# Notebook: a minibinder against HypA/HybF from Lachnospira

The target is the hydrogenase nickel incorporation protein HypA/HybF from Lachnospira, possibly one domain of it. Proteins of this family help deliver nickel to hydrogenase enzymes.

Target sequence: MHEMSYCVRIVDEAIKAAVDNDIKEVSGVYVEVGEMTACVNELLLKAFSKAKLNTCLENATLHLTNQEVIAFCEDCQKEFKPSRENNYSCPICKGIHSHIVKGRDCVILRIEGE

The binder is a 70-residue minibinder.

Starting binder sequence: QPRFRLYSVDEDGNRDYLGEVGSLQLQFYLVEAIRQEGTLEVERDNKRIRITVRREDGELFVSIEVEDLQ

Folding the sequences together gives this model.
């Protein structure tokens, strides 16, 4: 499952962060979900409920914040929000020479626990 | 910097031309297909690639069909 692959990584990273910070039981994991991941939030939550079992995250809540994609037009040297209305192209020059600055991946923002 | 002719395909097989796109734009349309399920056709050079995305019980199914054009 697409969302389960992201959740397995989130759990692995959260366990490592808990160990590195001497947290024995994690109560919360805060994740920024990039638009480019194509993740559906409800499916991420469902996958997390299974992936966290038998770990220090077993009683943890997953908190999600969505991050839209921000792209950079190499021709105009300006950031823009890609949207279907402009064919995901630069709204100024209509060009396709751009790259992603934000919203590519899932990122753990913080963890909470004891 | 490759360019692709891109179409969406509805359930009746009707194609809607989306334009010539680059790699990043194609990735965005693929993200749409993953989120909402759907079929895209991508044409470049003498090849047509049909990509169909479905979800069943949260499971993602992707089929890819390649056709040589003349």
């Amino acid at each position: 499952m697409h969302e389960m692959s992201y959740c397995v990584r989130i759990v692995d990273e959260a366990i490592k962060a808990a160990v590195d910070n001497d947290i024995k039981e994690v109560s919360g994991v805060y994740v920024e979900v990039g638009e480019m991941t194509a993740c559906v939030n409800e499916l991420l939550l469902k996958a997390f409920s299974k992936a966290k079992l038998n770990t220090c995250l077993e009683n943890a809540t997953l908190h999600l914040t969505n991050q839209e994609v921000i792209a950079f037009c190499e021709d105009c040297q300006k950031e823009f929000k890609p949207s279907r209305e402009n064919n995901y192209s630069c709204p100024i020059c209509k060009g396709i020479h751009s790259h992603i600055v934000k919203g590519r991946d899932c990122v753990i923002l913080r963890i909470e626990g004891e | 910097q490759p360019r692709f002719r891109l179409y969406s395909v509805d359930e009746d097989g009707n194609r809607d031309y989306l334009g010539e796109v680059g790699s990043l734009q194609l990735q965005f349309y693929l993200v749409e297909a993953i989120r909402q399920e759907g079929t895209l056709e991508v044409e470049r050079d003498n090849k047509r690639i049909r990509i169909t995305v479905r979800r069943e019980d949260g499971e993602l199914f992707v089929s890819i069909e390649v056709e040589d054009l003349q």

The site combines a helix end at target Glu35 and Met36, strand residues Ala71, Phe80, Ser98, His99 and Ile100, and loops that include Val69, Pro82, Arg84, Asn87, Tyr88 and Ile96. It offers greasy patches, an aromatic ring, and charges of both signs.

The starting binder meets it mainly through its first helix. Binder Phe28 packs on target Met36, Val69, Pro82 and Tyr88, while binder Glu32 forms a salt bridge with target Arg84. At the edge, binder Arg55 pairs with target Glu3.

Structures and outcomes alike are computed: models generated the interfaces, and scoring those interfaces gave the predicted effects on binding. Nothing here is measured.

## 1. Gly22 and Arg55

This design puts aspartate in place of Gly22 and serine in place of Arg55. Gly22 only grazes target Ile96; Arg55 forms a salt bridge with target Glu3 and packs on Leu43. Consider the pair together: relative to the current lead, the starting binder, predicted affinity is lowered. The lead stays.

Asp22 now packs on Ile96, but Ser55 holds no steady contact. The side chain of binder Gln25 moves its hydrogen bond from the backbone of target Tyr88 to that of Asn87. Serine is short and uncharged, so the lost pairing with Glu3 is a likely cost.

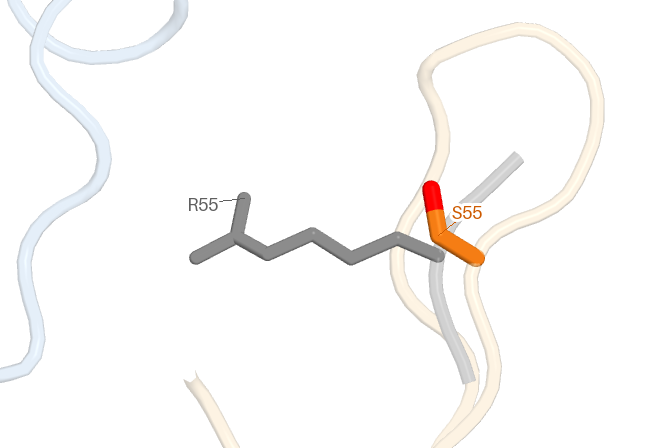
Close-up of serine in place of Arg55, with the old binder laid onto the new pose, the old side chain gray and the new one orange; no target residue is close enough to be drawn. Only one of the repeated predictions is pictured each time, with dashes for its possible hydrogen bonds; the text counts only contacts that most of the models share.

## 2. Arg3 and Arg55

Here tyrosine comes in place of Arg3 and leucine in place of Arg55. Arg3 packs on target Ile96; Arg55 has the Glu3 and Leu43 contacts already described. The double replacement is predicted to be a loss for binding, and the lead is unchanged.

Tyr3 still packs on Ile96, while Leu55 finds no steady partner. Leucine has bulk but no charge, so it cannot replace the salt bridge, which may explain part of the loss.

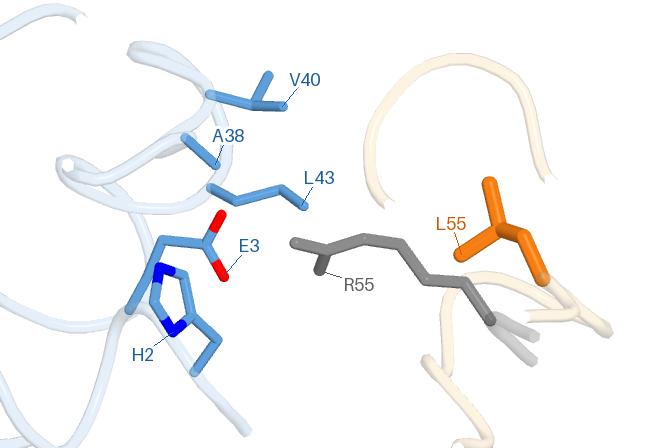
Close-up of leucine in place of Arg55, with target His2, Glu3, Ala38, Val40 and Leu43 drawn.

## 3. Glu32 and Ala33

Glutamine goes in place of Glu32 and arginine in place of Ala33. Glu32 packs on target Arg84 and Tyr88, with a salt bridge to the first and a hydrogen bond to the second; Ala33 has no steady contact. For binding to the target, this combination is predicted to be harmful. It is not carried forward.

Gln32 only brushes Tyr88, and Arg33 reaches nothing steadily. Binder Tyr29 also loses its packing on Arg84. Glutamine is nearly the size of glutamate but neutral, so the missing charge is the likeliest problem.

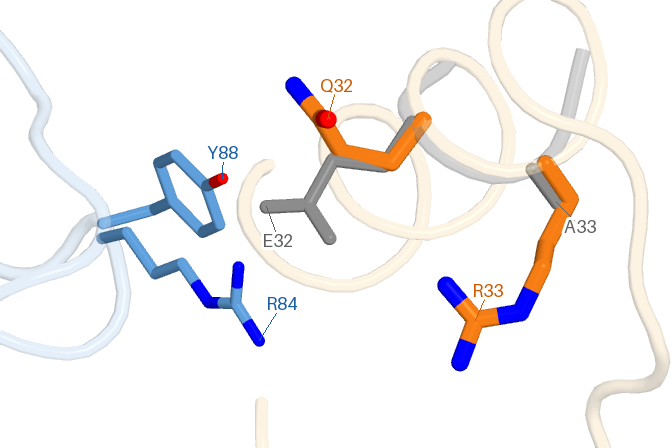
Close-up of glutamine in place of Glu32 and arginine in place of Ala33, with target Arg84 and Tyr88 drawn.

## 4. Gly22 and Arg55 again

Aspartate again takes the place of Gly22, now with asparagine in place of Arg55. The old contacts are those of the first design: a light touch on Ile96 from Gly22, and the Glu3 salt bridge and Leu43 packing from Arg55. The binder with these replacements should, by prediction, bind the target less avidly than the current lead, which remains in place.

Asp22 packs on Ile96, and Asn55 merely skims Leu43. Asparagine is polar but uncharged, so it too probably fails to make up for the salt bridge.

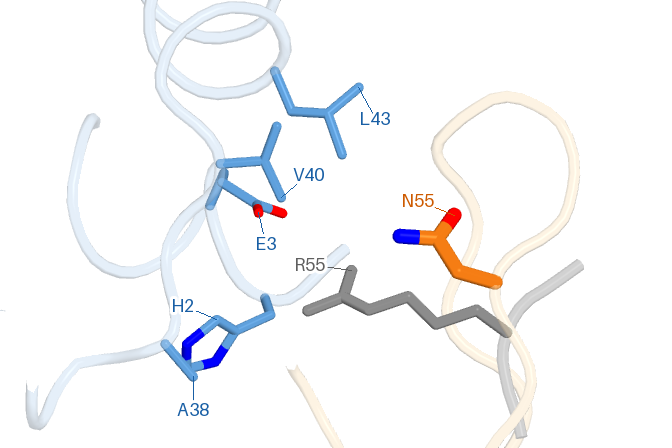
Close-up of asparagine in place of Arg55, with target His2, Glu3, Ala38, Val40 and Leu43 drawn.

## 5. Glu32 and Glu59

This design has aspartate in place of Glu32 and glutamine in place of Glu59. Glu32 holds Arg84 and Tyr88 as before; Glu59 packs on target Met1. The prediction for this pair: probably indistinguishable from the current lead, so the lead stays.

Asp32 keeps both the salt bridge with Arg84 and the hydrogen bond with Tyr88, though Gln59 loses Met1. The shorter acid retains the negative charge, which plausibly accounts for the steady result.

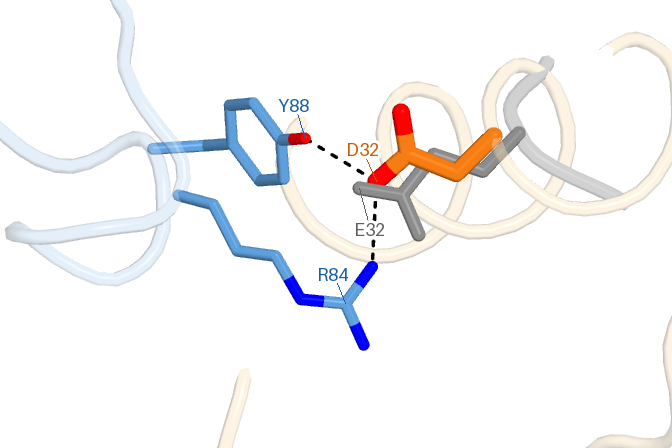
Close-up of aspartate in place of Glu32, with target Arg84 and Tyr88 drawn.

## 6. Leu24 and Glu59

Asparagine replaces Leu24 and valine replaces Glu59. Leu24 packs on target Ser98 and Ile100; Glu59 packs on Met1. With both applied, contact with the target is predicted to weaken, and the lead is kept.

The side chain of Asn24 forms a hydrogen bond to the backbone of Ser98, and binder Phe28 gains packing on Ile100. Val59 has no steady contact. A polar amide is probably a poor match for the greasy side of this spot, even with its new bond.

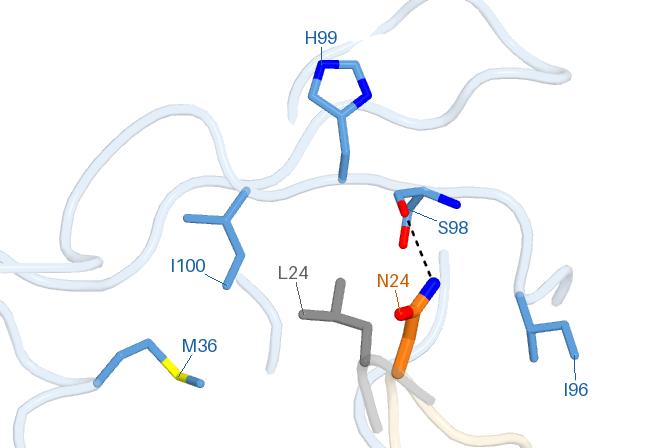
Close-up of asparagine in place of Leu24, with target Met36, Ile96, Ser98, His99 and Ile100 drawn.

## 7. Leu24 and Glu32

Glutamate comes in place of Leu24 and glycine in place of Glu32. The first residue packs on Ser98 and Ile100; the second supplies the salt bridge to Arg84 and the bond to Tyr88. Consider both at once: relative to the current lead, predicted affinity is greatly lowered. The lead stands.

The model settles on no reliable placement, so new contacts cannot be read. A charge beside Ile100 and the loss of the acid facing Arg84 are both plausible causes, and this design cannot separate them.

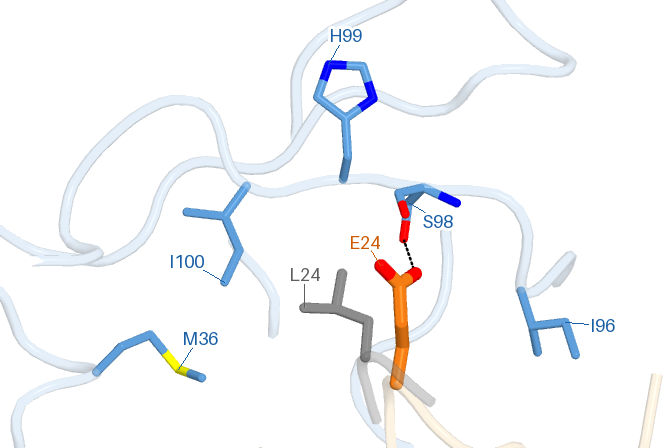
Close-up of glutamate in place of Leu24, with target Met36, Ile96, Ser98, His99 and Ile100 drawn.

## 8. Ile34 and Arg55

Glutamine stands in place of Ile34 and phenylalanine in place of Arg55. Ile34 packs on target Ala38; Arg55 pairs with Glu3 and packs on Leu43. This double replacement is predicted to be a large loss for binding, and it is dropped.

Again the modelled placement is too uncertain to give contacts. Phenylalanine cannot form the salt bridge with Glu3, but that alone may not explain so large a drop.

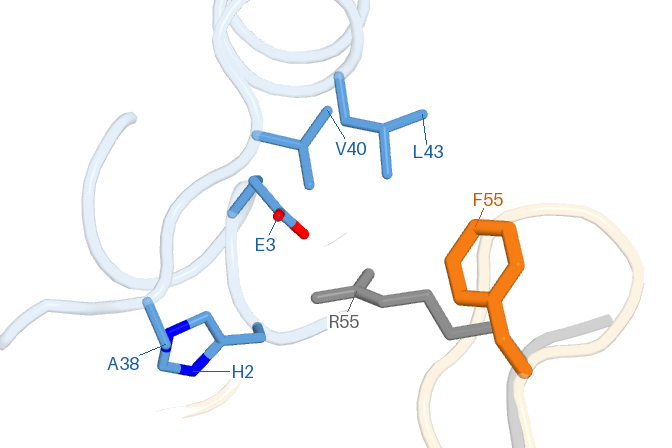
Close-up of phenylalanine in place of Arg55, with the variant laid onto the earlier design's pose and target His2, Glu3, Ala38, Val40 and Leu43 drawn.

## 9. Tyr29 and Glu32

Phenylalanine comes in place of Tyr29 and aspartate in place of Glu32. Tyr29 packs on target Arg84, Asn87 and Tyr88 and has a hydrogen bond with Asn87; Glu32 holds Arg84 and Tyr88. For binding to the target, the pair is predicted to be beneficial. Both replacements are carried forward into a new lead.

Phe29 keeps all three packing contacts without the hydrogen bond. Asp32 keeps its salt bridge, its hydrogen bond and its packing on Tyr88, and the backbone of binder Leu18 gains a hydrogen bond to Asn87. Retaining the aromatic ring while shedding a polar hydroxyl may help, though the two edits are not separated.

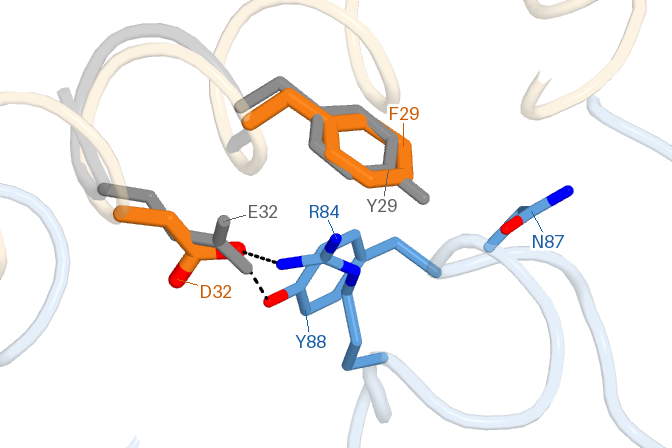
Close-up of phenylalanine in place of Tyr29 and aspartate in place of Glu32, with target Arg84, Asn87 and Tyr88 drawn.

## 10. Gln25, Gln27 and Ile64

Leucine replaces Gln25, proline replaces Gln27 and tyrosine replaces Ile64. The side chain of Gln25 bonds to the backbone of Tyr88 and packs on Tyr88 and Ile96. Gln27 lightly touches Met36, and Ile64 has no steady contact. The binder with these three should, by prediction, bind the target less avidly than the current lead. None is kept.

The pose shifts. Leu25 packs on Ala71, Pro82, Ser98 and His99, but Leu24 loses Ser98 and Ile100, and Phe29 loses Arg84. Pro27 still just touches Met36, and Tyr64 contacts nothing steadily. Contacts are traded rather than simply lost, so they do not settle the cause.

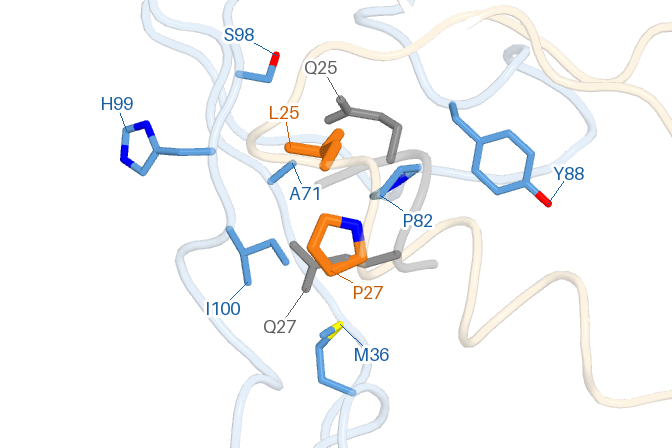
Close-up of leucine in place of Gln25 and proline in place of Gln27, with the old binder laid onto the new pose and target Met36, Ala71, Pro82, Tyr88, Ser98, His99 and Ile100 drawn.

## 11. Leu24 and Gln27

Alanine comes in place of Leu24 and proline in place of Gln27. In the current lead, Leu24 packs on Ser98, His99 and Ile100, while Gln27 has only a light touch on Met36. The prediction here: probably tighter than the current lead. Both replacements are carried forward.

Ala24 makes only faint contact with Ile96 and Ser98, and Pro27 touches Met36 much as before. Binder Leu18 gains packing on Arg84, and the Gln25 side chain now bonds to the backbone of Ile96. Alanine's small size may let neighbors settle closer, but the contacts cannot say which edit matters.

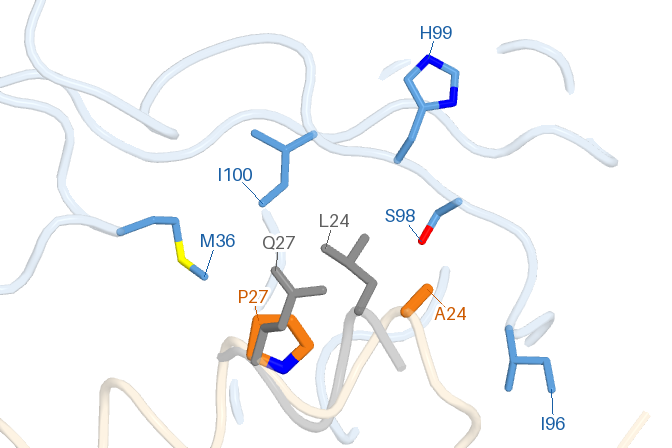
Close-up of alanine in place of Leu24 and proline in place of Gln27, with target Met36, Ile96, Ser98, His99 and Ile100 drawn.

## 12. Gln25 and Ile64

Leucine is tried in place of Gln25, with tyrosine in place of Ile64. Gln25 packs on Tyr88 and Ile96 and bonds to the backbone of Ile96; Ile64 has no steady contact. With both applied, contact with the target is predicted to weaken greatly. The lead stays.

In a shifted pose, Leu25 packs on Ala71 and Ile100, and Tyr64 remains without a steady partner. Phe28 gives up Ile100 for target Glu35, and Phe29 loses Arg84. Leu25 reaches greasy neighbors, so its own contacts do not explain the size of the drop.

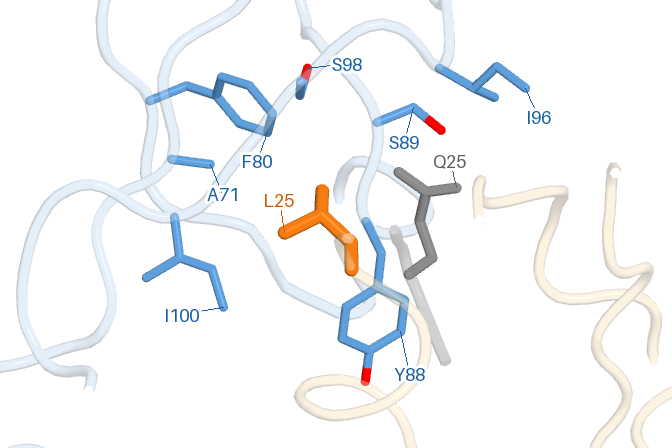
Close-up of leucine in place of Gln25, with target Ala71, Phe80, Tyr88, Ser89, Ile96, Ser98 and Ile100 drawn.

## 13. Gln25 and Val66

Leucine again comes in place of Gln25, now with isoleucine in place of Val66. Gln25 has the Tyr88 and Ile96 contacts just described; Val66 has no steady contact. Consider this pair: relative to the current lead, predicted affinity is lowered. It is set aside.

The pose shifts once more. Leu25 packs on Ala71, Phe80, Pro82, Tyr88 and Ile100, while Ile66 touches nothing steadily. Even this fuller greasy contact comes with a worse prediction, which the contacts leave unexplained.

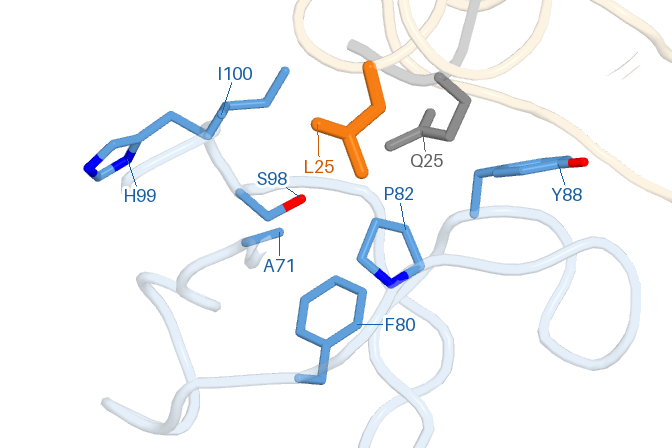
Close-up of leucine in place of Gln25, with target Ala71, Phe80, Pro82, Tyr88, Ser98, His99 and Ile100 drawn.

## 14. Gln25, Ile64 and Val66

This design combines leucine in place of Gln25, tyrosine in place of Ile64 and isoleucine in place of Val66. Only Gln25 starts with steady contacts, on Tyr88 and Ile96. The triple replacement is predicted to be a loss for binding, so the lead is unchanged.

Leu25 packs on Ala71, Pro82, Ser98 and His99 in a shifted pose; Tyr64 and Ile66 stay out of steady contact. Phe29 loses Arg84 and Asn87, which may contribute to the loss.

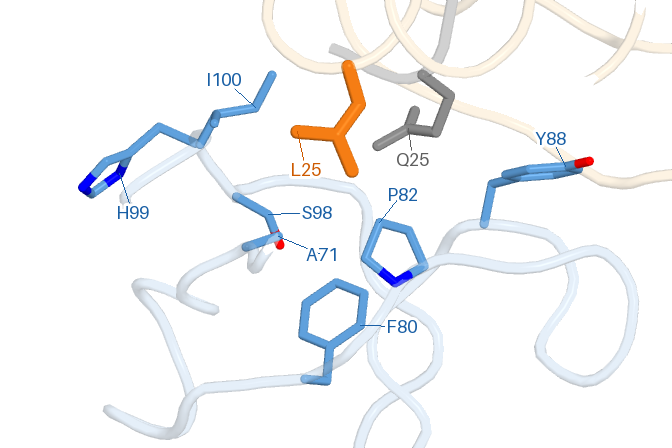
Close-up of leucine in place of Gln25, with target Ala71, Phe80, Pro82, Tyr88, Ser98, His99 and Ile100 drawn.

## 15. Arg3 and Phe29

Leucine comes in place of Arg3 and glutamate in place of Phe29. Arg3 packs on Ile96; Phe29 packs on Arg84, Asn87 and Tyr88. For binding to the target, this pair is predicted to be strongly harmful, and neither edit is kept.

The pose shifts: Leu3 barely reaches target His2, and Glu29 keeps only Tyr88. The Gln25 side chain also loses its bond to the Ile96 backbone. Swapping an aromatic ring for a charged, flexible chain is a likely part of the problem, though Leu3 may share it.

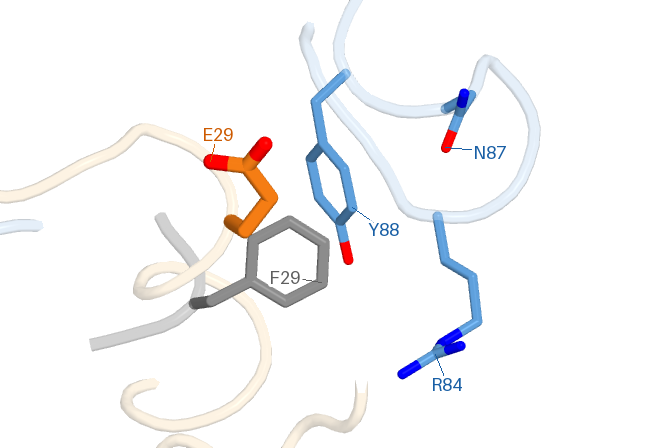
Close-up of glutamate in place of Phe29, with target Arg84, Asn87 and Tyr88 drawn.

## 16. Arg3, Gln25 and Ile34

Alanine goes in place of Arg3, leucine in place of Gln25 and proline in place of Ile34. Arg3 packs on Ile96, Gln25 packs on Tyr88 and Ile96 and bonds to the latter's backbone, and Ile34 packs on Ala38. The binder with all three should, by prediction, bind the target more avidly than the current lead. All are carried forward.

Ala3 still packs on Ile96, and Leu25 packs on Ala71, Phe80, His99 and Ile100. Pro34 has no steady contact. In the shifted pose, the backbone of binder Glu20 bonds to Ser89, and Val21 packs on Tyr88. Leucine suits the greasy surface, but it did so in losing designs too; its partners here probably matter.

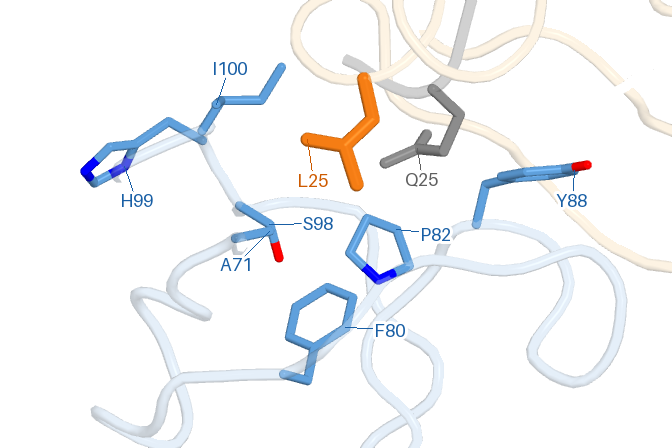
Close-up of leucine in place of Gln25, with target Ala71, Phe80, Pro82, Tyr88, Ser98, His99 and Ile100 drawn.

## 17. Pro2 and Glu37

Phenylalanine comes in place of Pro2 and aspartate in place of Glu37. Pro2 only skims Ile96, and Glu37 only skims Arg84. The prediction for this pair: probably much looser than the current lead, which therefore stays.

Phe2 still only skims Ile96, and Asp37 loses its faint touch. Binder Val31 gains Met36, while Leu25 loses Phe80. These modest changes do not account for so large a predicted loss.

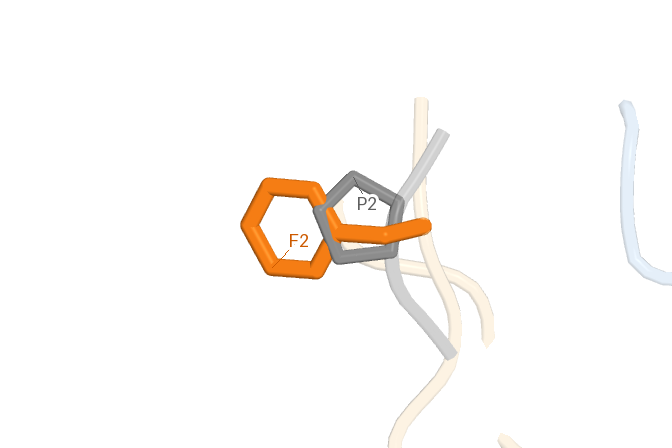
Close-up of phenylalanine in place of Pro2; no target residue is close enough to be drawn.

## 18. Pro27, Asp32 and Arg35

Valine replaces Pro27, isoleucine replaces Asp32 and glycine replaces Arg35. Pro27 packs on Met36. Asp32 packs on and hydrogen-bonds with Tyr88, despite lying near the like charge of target Glu35; Arg35 forms a salt bridge with that same Glu35. With all three applied, contact with the target is predicted to weaken greatly, and the lead is kept.

No dependable placement emerges, so new contacts cannot be read. Losing both the polar link to Tyr88 and the charge pairing with Glu35 is a plausible cause, with the share of each edit unknown.

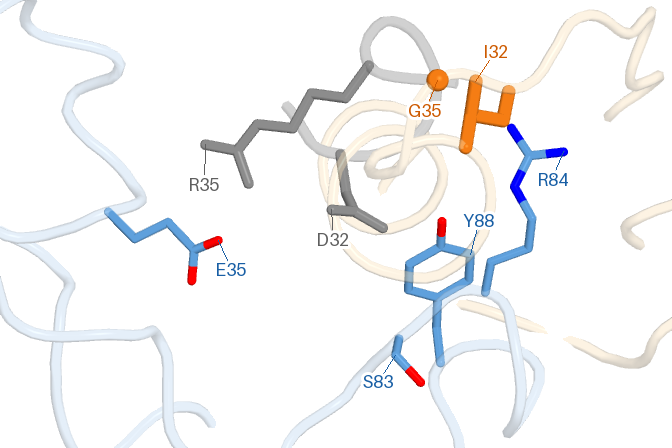
Close-up of isoleucine in place of Asp32 and glycine in place of Arg35, with the variant laid onto the earlier design's pose and target Glu35, Ser83, Arg84 and Tyr88 drawn.

## The best design

The overall best is the sixteenth design, with a large predicted improvement over the starting binder. It carries Ala3, Ala24, Leu25, Pro27, Phe29, Asp32 and Pro34.

Final binder sequence: QPAFRLYSVDEDGNRDYLGEVGSALLPFFLVDAPRQEGTLEVERDNKRIRITVRREDGELFVSIEVEDLQ

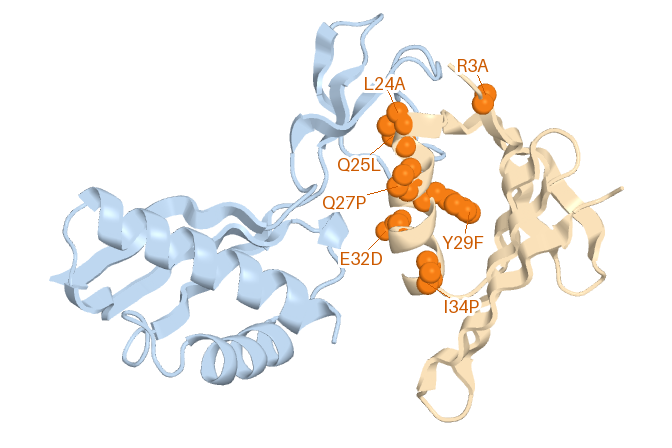
The whole final complex, with the target pale blue, the binder pale orange, and the side chains that differ from the start shown as orange spheres.

## What this target wants from a binder

The predictions favor a helix that presents an aromatic and greasy face with a few well-placed charges. Binder Phe28, never altered, spans target Glu35, Met36, Val69, Pro82 and Tyr88. At position 29 an aromatic ring suits Tyr88: phenylalanine appears in a winning pair, glutamate in a badly losing one.

Position 32 favors an acid. Aspartate is tolerated or better in its pairings, whereas glutamine, glycine and isoleucine all appear in losing designs. In the final model Asp32 bonds with Tyr88, and Arg35 pairs with target Glu35, so keeping both is prudent.

Position 24 seems to prefer small and nonpolar: alanine is in a winning pair, while asparagine and glutamate are in losing ones. Position 25 depends on context. Leucine reaches Ala71, Phe80, His99 and Ile100 in the best design, yet the same replacement loses in four other combinations. Alanine at position 3 and proline at 34 accompany its success, but neither is proven to be the reason.

Every replacement of Arg55 (serine, leucine, asparagine or phenylalanine) sits in a losing design, so the predictions favor leaving it alone, even though it has no steady contact in the final model. Above all, avoid placing charge against the greasy strand surface, removing the acid at 32, or breaking the aromatic contact with Tyr88. Because edits were nearly always tested together, these remain leanings to be checked one replacement at a time.